# Editing a minibinder against a Streptomyces DinB family protein

The starting design is a 64-residue minibinder that meets its target, a DinB family protein from Streptomyces, with two helices and a C-terminal loop.

Target sequence: MADDRASLTSFLDYQRATLAMKCQGLTGEQLKQKAIPTSGLTLLGLIRHAASIERSWFRFALGAEDVRSLWPGEVDGTSAEFHVEDADVDEAFGVWREECVRARAVASSFASLDDTVNCGGVTISLRYVLTHMIEEYARHNGHADLLREAIDGAVGE

Starting design: SGSSDDDADREYYRLLIEYRKLKLRLLDVIANGDVFDEDNIEEIIELREQIDDVYERMYGKDAR

Here is the predicted structure of the unmutated complex.
């Protein structure tokens, strides 16, 4: 990692890969399992959440694209993206993968980490978005670690 | 795509912007204050509570 952009993008890619690895080898029922009794989190919900934040921060904010949120609103008082009971597993992973492709394309269009956009009256830089996405993924990968362990005993960062 | 989906979508992106504003303020408070100062700690707690509220409204209680 020769420079700051390479460092941030490779750590973000590392986090993306980690979430994918934590979901590997599980059935759809396991991916939808609320494996921690005090939480409604599921691995599939985290995948859908990851897709949402990829779209919103890269495409909506940095790219200024006229895109809709992926799973707007609530179902029975729960955010629609975390309401996974009837979700299609292959769709969720496919959407997430496509959003990551689009997000990388948006990031590549910026010449400098310190280039900014104005989104809703707020100045947002590529540096901020990359850093925020690493934070988001790292926190949720910690959740995924515990979910995976509770599901089948697999451990590891 | 009903009007409720349009309203939810608009509200989601409005909250995204608010989240960014609050986070920037919080980062500024942390960077420019003494983390052992009681008044600074109280401001950090208040900002984190507001950020958590916005995040919960975007993604639900479980995503916090």
């Amino acid at each position: 990692m020769a420079d700051d952009r390479a460092s941030l993008t490779s750590f973000l890619d590392y986090q993306r890969a980690t979430l994918a690895m934590k979901c590997q080898g599980l059935t759809g029922e396991q991916l939808k399992q609320k494996a921690i009794p005090t939480s409604g989190l599921t691995l599939l919900g985290l995948i859908r959440h990851a897709a949402s934040i990829e779209r919103s921060w890269f495409r909506f904010a940095l790219g200024a694209e006229d895109v809709r949120s992926l799973w707007p609103g609530e179902v029975d008082g729960t955010s629609a993206e975390f309401h996974v009971e009837d979700a299609d597993v292959d769709e969720a992973f496919g959407v997430w993968r496509e959003e990551c492709v689009r997000a990388r394309a948006v990031a590549s269009s910026f010449a400098s980490l310190d280039d900014t956009v104005n989104c809703g009256g707020v100045t947002i830089s590529l540096r901020y978005v990359l850093t925020h996405m690493i934070e988001e993924y790292a926190r949720h990968n910690g959740h995924a670690d515990l979910l995976r362990e509770a599901i089948d005993g697999a451990v590891g960062e | 795509s009903g009007s409720s989906d349009d309203d939810a979508d608009r509200e989601y992106y409005r909250l995204l912007i608010e989240y960014r504003k609050l986070k920037l303020r919080l980062l500024d408070v942390i960077a420019n204050g003494d983390v052992f100062d009681e008044d600074n700690i109280e401001e950090i707690i208040e900002l984190r509570e507001q950020i958590d509220d916005v995040y919960e409204r975007m993604y639900g209680k479980d995503a916090r």

Binder helix 1 lies across the target, with D9 and Y13 near the target's R68–S69 loop, L16 against its S56, W57 and F60, and R20 reaching its V122 and Y128. From helix 2, Y55 and Y59 meet a polar patch around the target's H49.

All structures and effects on binding here are computed predictions, not measurements. Each mutant is compared with the template, meaning the best design so far. Edits always name binder residues.

## Y59A

Predicted affinity after Y59A stands far below that of the template. In helix 2, the tyrosine packs against the target's H49, I53 and E81. With alanine there, the binder has no reliable modelled placement, so new contacts cannot be read. A methyl group presumably leaves too much of this surface uncovered. Y59 stays.

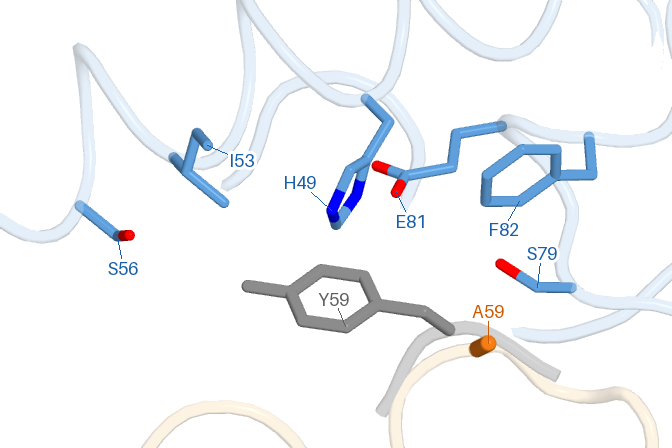
Y59A laid onto the earlier design's pose, with the old side chain gray, the new one orange, and target residues including H49, I53 and E81 blue. The close-ups each come from a single predicted structure, whose polar contacts are dashed; only those that persist from model to model count as bonds in the text.

## R20I

Put simply, R20I is predicted to make this binder stick more tightly. The helix 1 arginine lies against the target's W57, V122, I124 and Y128 and hydrogen-bonds to its T123 backbone. Isoleucine keeps only W57 and V122, while binder L24 gains contact with Y128. This largely nonpolar patch probably suits a compact hydrocarbon better than a flexible, charged chain. The mutant becomes the template.

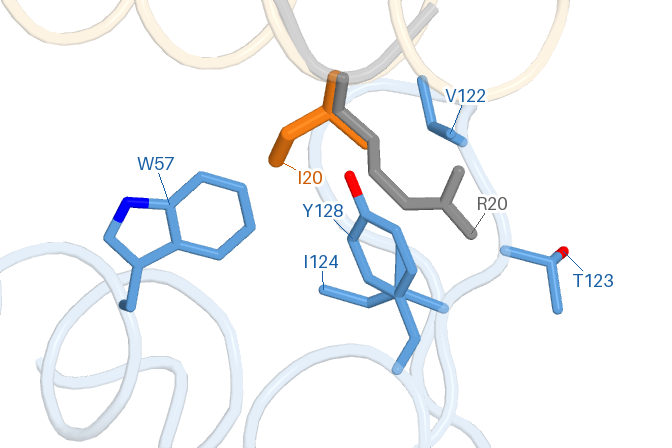
R20I beside target W57, V122, T123, I124 and Y128.

## Y13K

With Y13K, the binder appears in the prediction to bind more tightly. The helix 1 tyrosine contacts the target's S56, F60, R68 and S69. Lysine retains just the F60 packing and a hydrogen bond to the V67 backbone. Binder D5 picks up target P72, and binder Y12 leaves target S69. These sparser contacts do not explain the gain. K13 is carried forward.

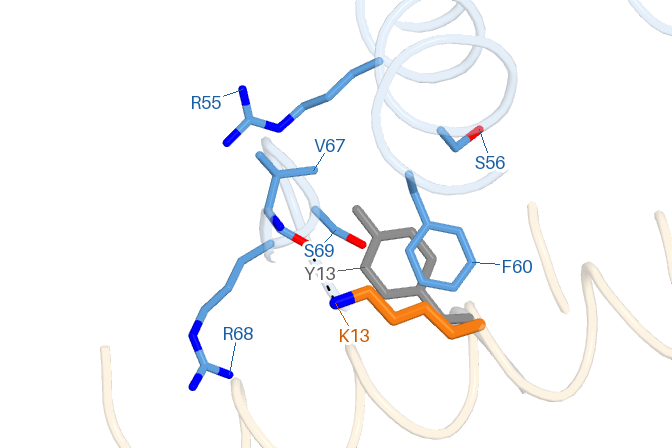
Y13K with target S56, F60, V67, R68 and S69.

## D9E and A63P

For D9E with A63P, predicted binding deteriorates sharply versus the template. In helix 1, E9 preserves the aspartate's hydrogen bonds to target S69. In the terminal loop, P63 keeps target F82 but trades a backbone bond to R139 for contacts with S39, G40, L41 and T78. Binder D5 and A8 lose target P72, and Y55 stops packing on target E136. A longer acid or a stiffer loop could be shifting the fit; the pair cannot be separated. Neither is kept.

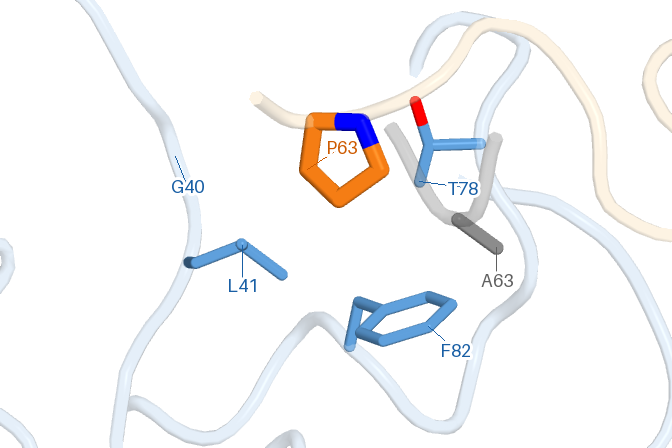
A63P near target G40, L41, T78 and F82, with the old binder laid onto the new pose.

## L16F and K23E

Computed affinity after L16F and K23E stands above that of the template. Both sit in helix 1. F16 covers the same target residues as leucine, S56, W57 and F60, and its ring may fit the aromatic neighbours better. E23 gives up lysine's salt bridge to target E135, leaving like charges close, but hydrogen-bonds to target Y128 and H132. Binder L27 also reaches Y128, while I17 loses target C119. Either edit could supply the gain, and both enter the template.

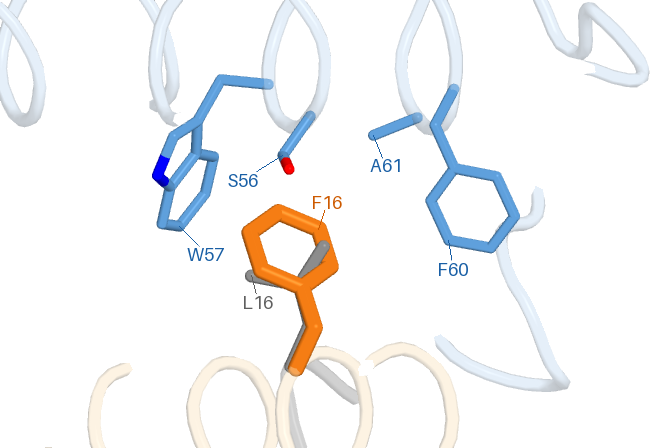
L16F against target S56, W57, F60 and A61.

## D9N and K13Y

Together, D9N and K13Y are expected to leave the binder sticking about as before. N9 reproduces the aspartate's contacts with target R68 and S69, suggesting that the charge is dispensable. Y13 regains packing on the target's S56, R68 and S69 and moves its backbone hydrogen bond from V67 to S69. Lysine's earlier advantage does not show here, perhaps because the surrounding edits differ. The template is unchanged.

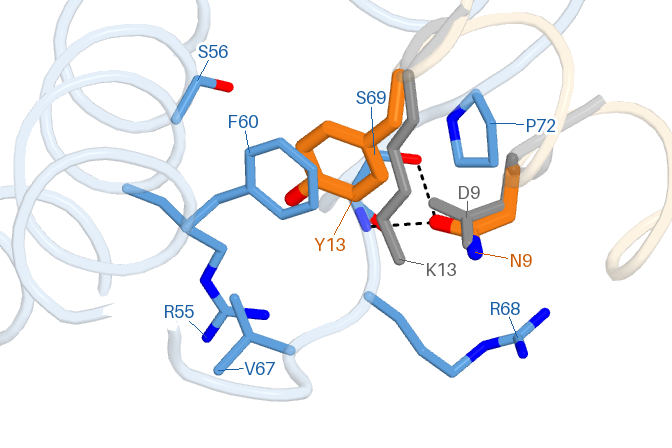
K13Y and D9N near target S56, F60, V67, R68 and S69.

## Y12F, K13Y and A63M

With Y12F, K13Y and A63M, the modelled binder appears to bind less tightly. Lacking a hydroxyl, F12 in helix 1 loses the hydrogen bond to target S56 and only grazes the surface. Y13 now touches just target F60. M63 extends from target F82 to L41, H49 and H140, while binder Y55 loses a hydrogen bond to target R139 and A8 leaves P72. Lost polar contacts may outweigh the added packing, though no edit is isolated. All are dropped.

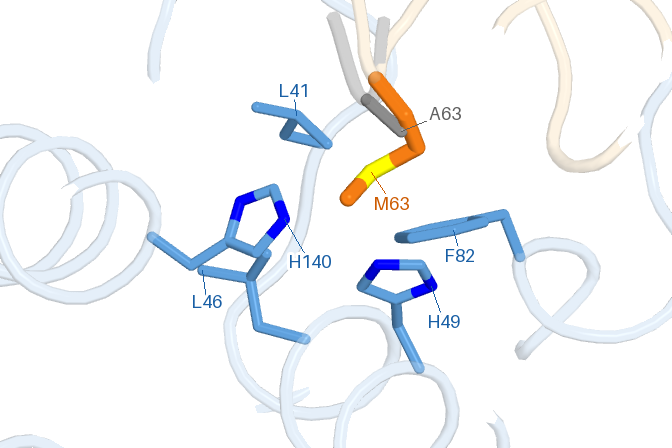
A63M among target L41, H49, F82 and H140.

## L24I and R64S

For L24I with R64S, predicted binding holds roughly steady. In helix 1, isoleucine rests on target Y128 as leucine does. The last residue of the binder merely brushes target R139 and H143, whether arginine or serine. Both positions seem tolerant, and the template stays.

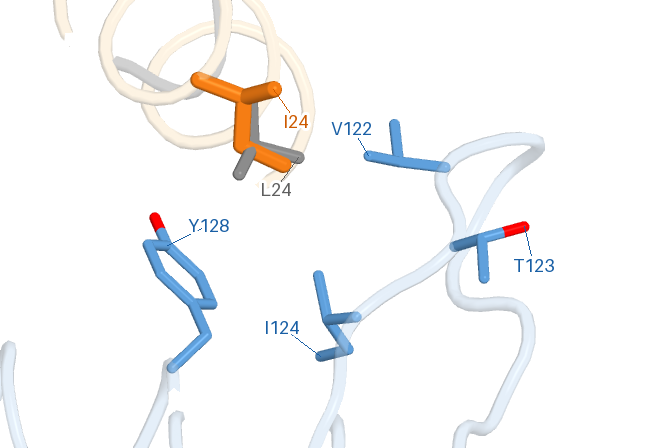
L24I next to target V122, T123, I124 and Y128.

## D5L, D34G and R48I

Predicted affinity after D5L, D34G and R48I stands above that of the template. Near the start of helix 1, D5 packs on target P72, whereas L5 only skims R68 and P72. Position 34, in a loop, and position 48, in helix 2, have no lasting target contact before or after. The contacts offer no explanation, although an effect on the binder's own fold is conceivable. All three are carried forward.

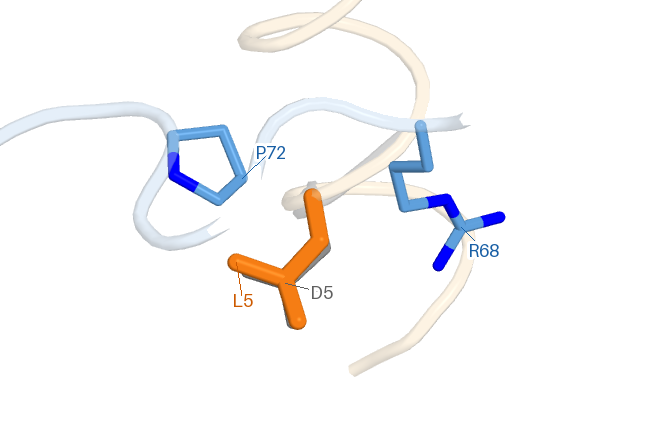
D5L near target R68 and P72.

## Y59F

Put simply, Y59F leaves the binder predicted to stick much as before. Phenylalanine keeps the tyrosine's packing on target H49 and E81 and adds I53. Set beside the alanine mutant, this suggests that the ring matters and the hydroxyl does not. The template retains Y59.

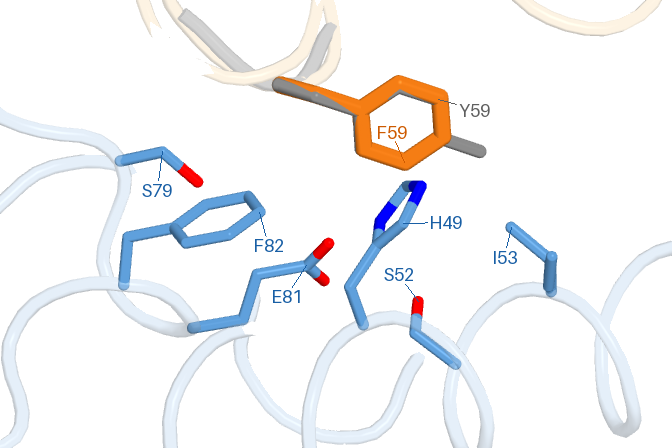
Y59F against target H49, I53 and E81.

## D9V and Y59L

With D9V and Y59L, the binder appears in the model to bind less tightly. V9 packs on target R68 and P72 but no longer hydrogen-bonds to S69. L59 keeps target H49, exchanges E81 for F82, and forms a backbone bond with S79. Binder Y12 leaves target S56 and A8 leaves P72, despite a new salt bridge from K13 to target D66. Losing either the polar group or the ring could be responsible. Neither edit is kept.

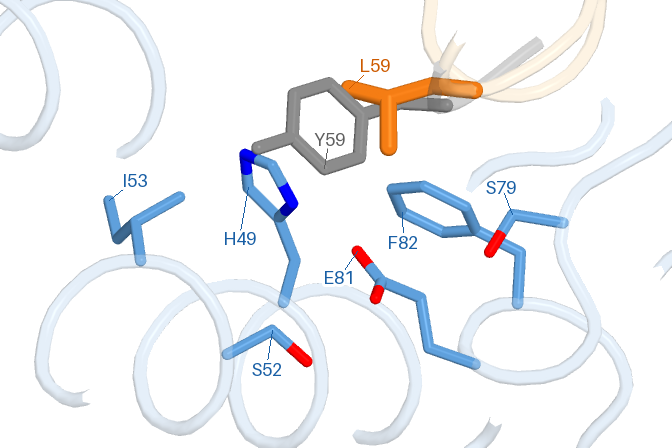
Y59L with target H49, S79, E81 and F82.

## F16Y, E23Q and Y55F

For F16Y, E23Q and Y55F combined, predicted binding falls far behind the template. Y16 keeps the ring's packing and adds a hydrogen bond to the target's S56 backbone. Q23 preserves the bonds to target Y128 and H132 without the like-charge pairing. In helix 2, F55 still packs on target E136 but loses the hydrogen bonds to H49, E136, R139 and H140. That missing network is the likeliest cause, though it is not tested alone. The template stands.

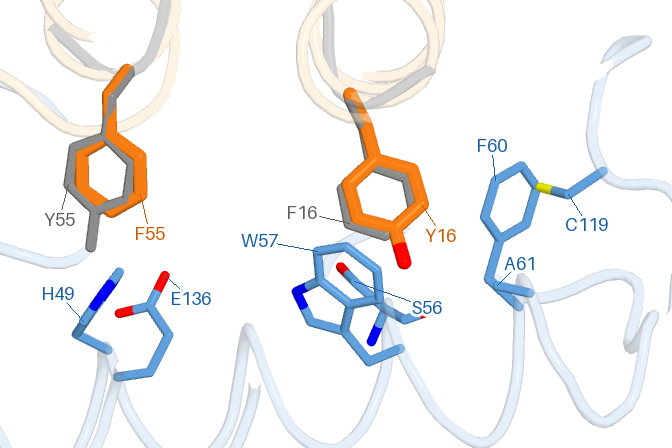
F16Y and Y55F with target H49, S56, W57, F60 and E136.

## L5F and F16D

Modelled affinity after L5F and F16D stands far below that of the template. F5 settles more fully on target R68 and P72. D16 hydrogen-bonds to target S56 but abandons the packing on W57, F60 and A61. Binder Y12 loses its own bond to S56, and I20 leaves target Y128. A short, charged side chain is probably a poor cover for this aromatic surface, although F5 may contribute. Both are dropped.

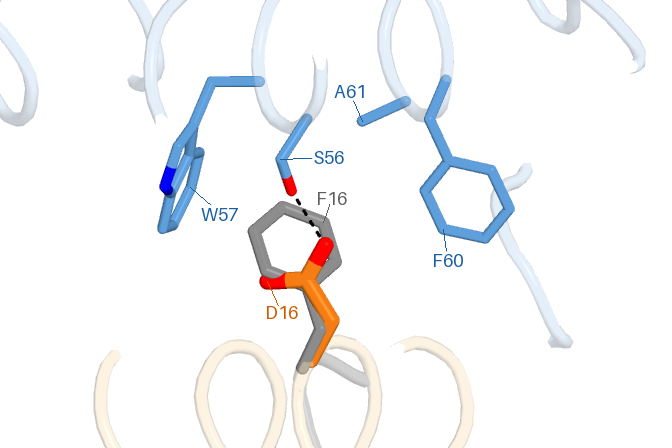
F16D facing target S56, W57, F60 and A61.

## E23H

Put simply, E23H is expected to leave the binder sticking about as tightly. Histidine keeps the hydrogen bond to target Y128, packs on H132 instead of bonding to it, and removes the acid beside E135. Elsewhere, binder Y59 gains target I53, I20 loses Y128, and Y55 loses its bond to R139. The changes may offset each other, and a negative charge seems unnecessary here. E23 stays.

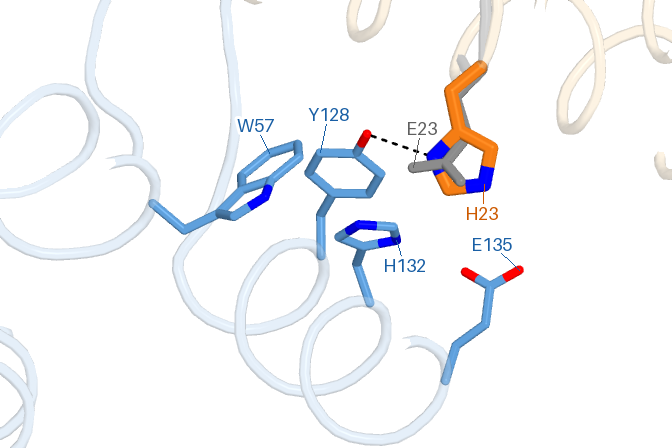
E23H near target Y128, H132 and E135.

## D9E, K13M and Y59I

With D9E, K13M and Y59I, the computed binder appears to bind far less tightly. E9 gains a salt bridge to target R68 but loses its bond to the S69 side chain. M13 keeps target F60 without the V67 backbone bond. I59 moves from target H49 and E81 to S79 and F82, while binder Y12 and A8 lose target S56 and P72. The result fits a need for a ring at 59, but the other edits may share the blame. None is kept.

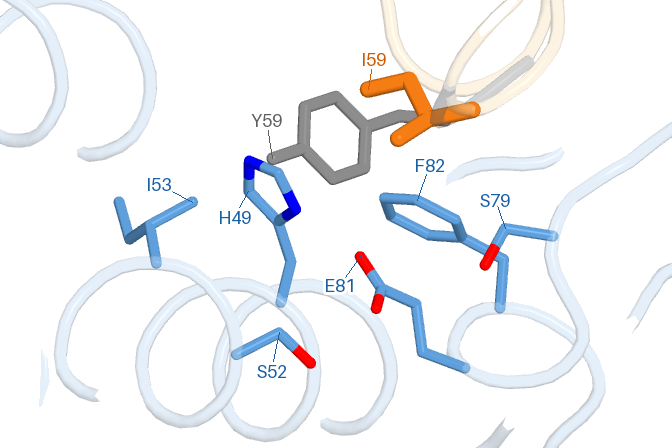
Y59I with target H49, S79, E81 and F82.

## L27I

For L27I, predicted binding stays close to that of the template. Both side chains pack on target Y128 from helix 1, so the position of the branch seems unimportant. L27 remains.

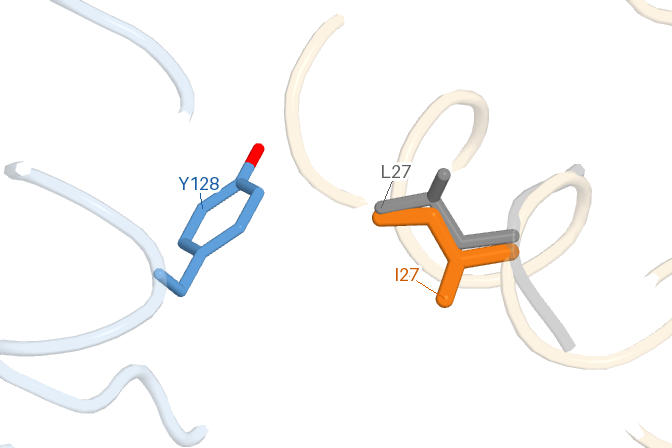
L27I beside target Y128.

## L24Q

Predicted affinity after L24Q stands about level with that of the template. Glutamine maintains leucine's packing on target Y128 and adds a hydrogen bond to the T123 backbone. That bond may only repay the cost of taking an amide out of water. L24 remains.

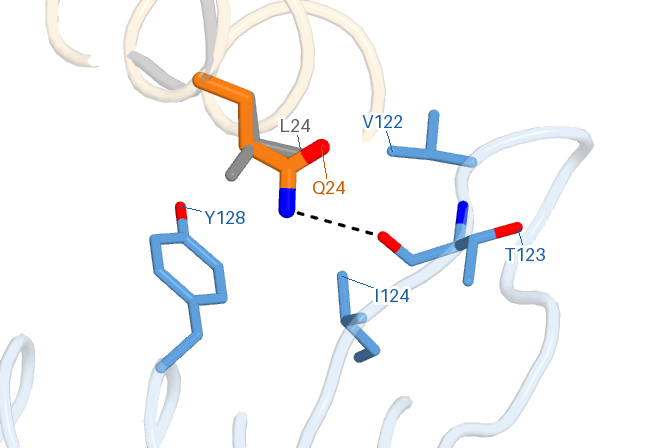
L24Q with target V122, T123, I124 and Y128.

## The final design and what the target wants

The best design carries D5L, Y13K, L16F, R20I, K23E, D34G and R48I. It is predicted to bind far better than the start, with a confidently modelled interface.

Final design: SGSSLDDADREYKRLFIEYIKLELRLLDVIANGGVFDEDNIEEIIELIEQIDDVYERMYGKDAR

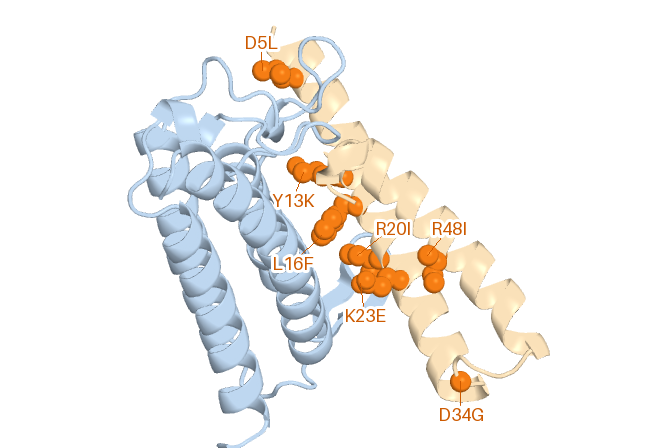
The final complex, with the target pale blue, the binder pale orange, and side chains that differ from the start as orange spheres.

Along helix 1, the predictions favor nonpolar cover for the target's W57, F60 and V122: isoleucine over arginine at binder position 20 and, on evidence from combined edits, phenylalanine at 16. Position 23 does well with glutamate or histidine bonding to target Y128. Positions 24 and 27 pack on the same tyrosine and accept leucine or isoleucine, with glutamine also tolerated at 24.

Earlier in that helix, the predictions favor aspartate or asparagine at 9, bonding to target S69, and tyrosine at 12, bonding to target S56. Lysine at 13 is favored, though its edge over tyrosine appears to depend on context. On helix 2, they favor tyrosine at 55 for the polar patch of target H49, E136, R139 and H140, and either aromatic ring tested at 59.

The clearest edit to avoid is alanine at 59. Aliphatic replacements there, an acid at 16, glutamate or valine at 9, loss of the hydroxyl at 12 or 55, and proline or methionine at 63 are also suspect, although each occurs only alongside other edits in mutants predicted to bind more weakly.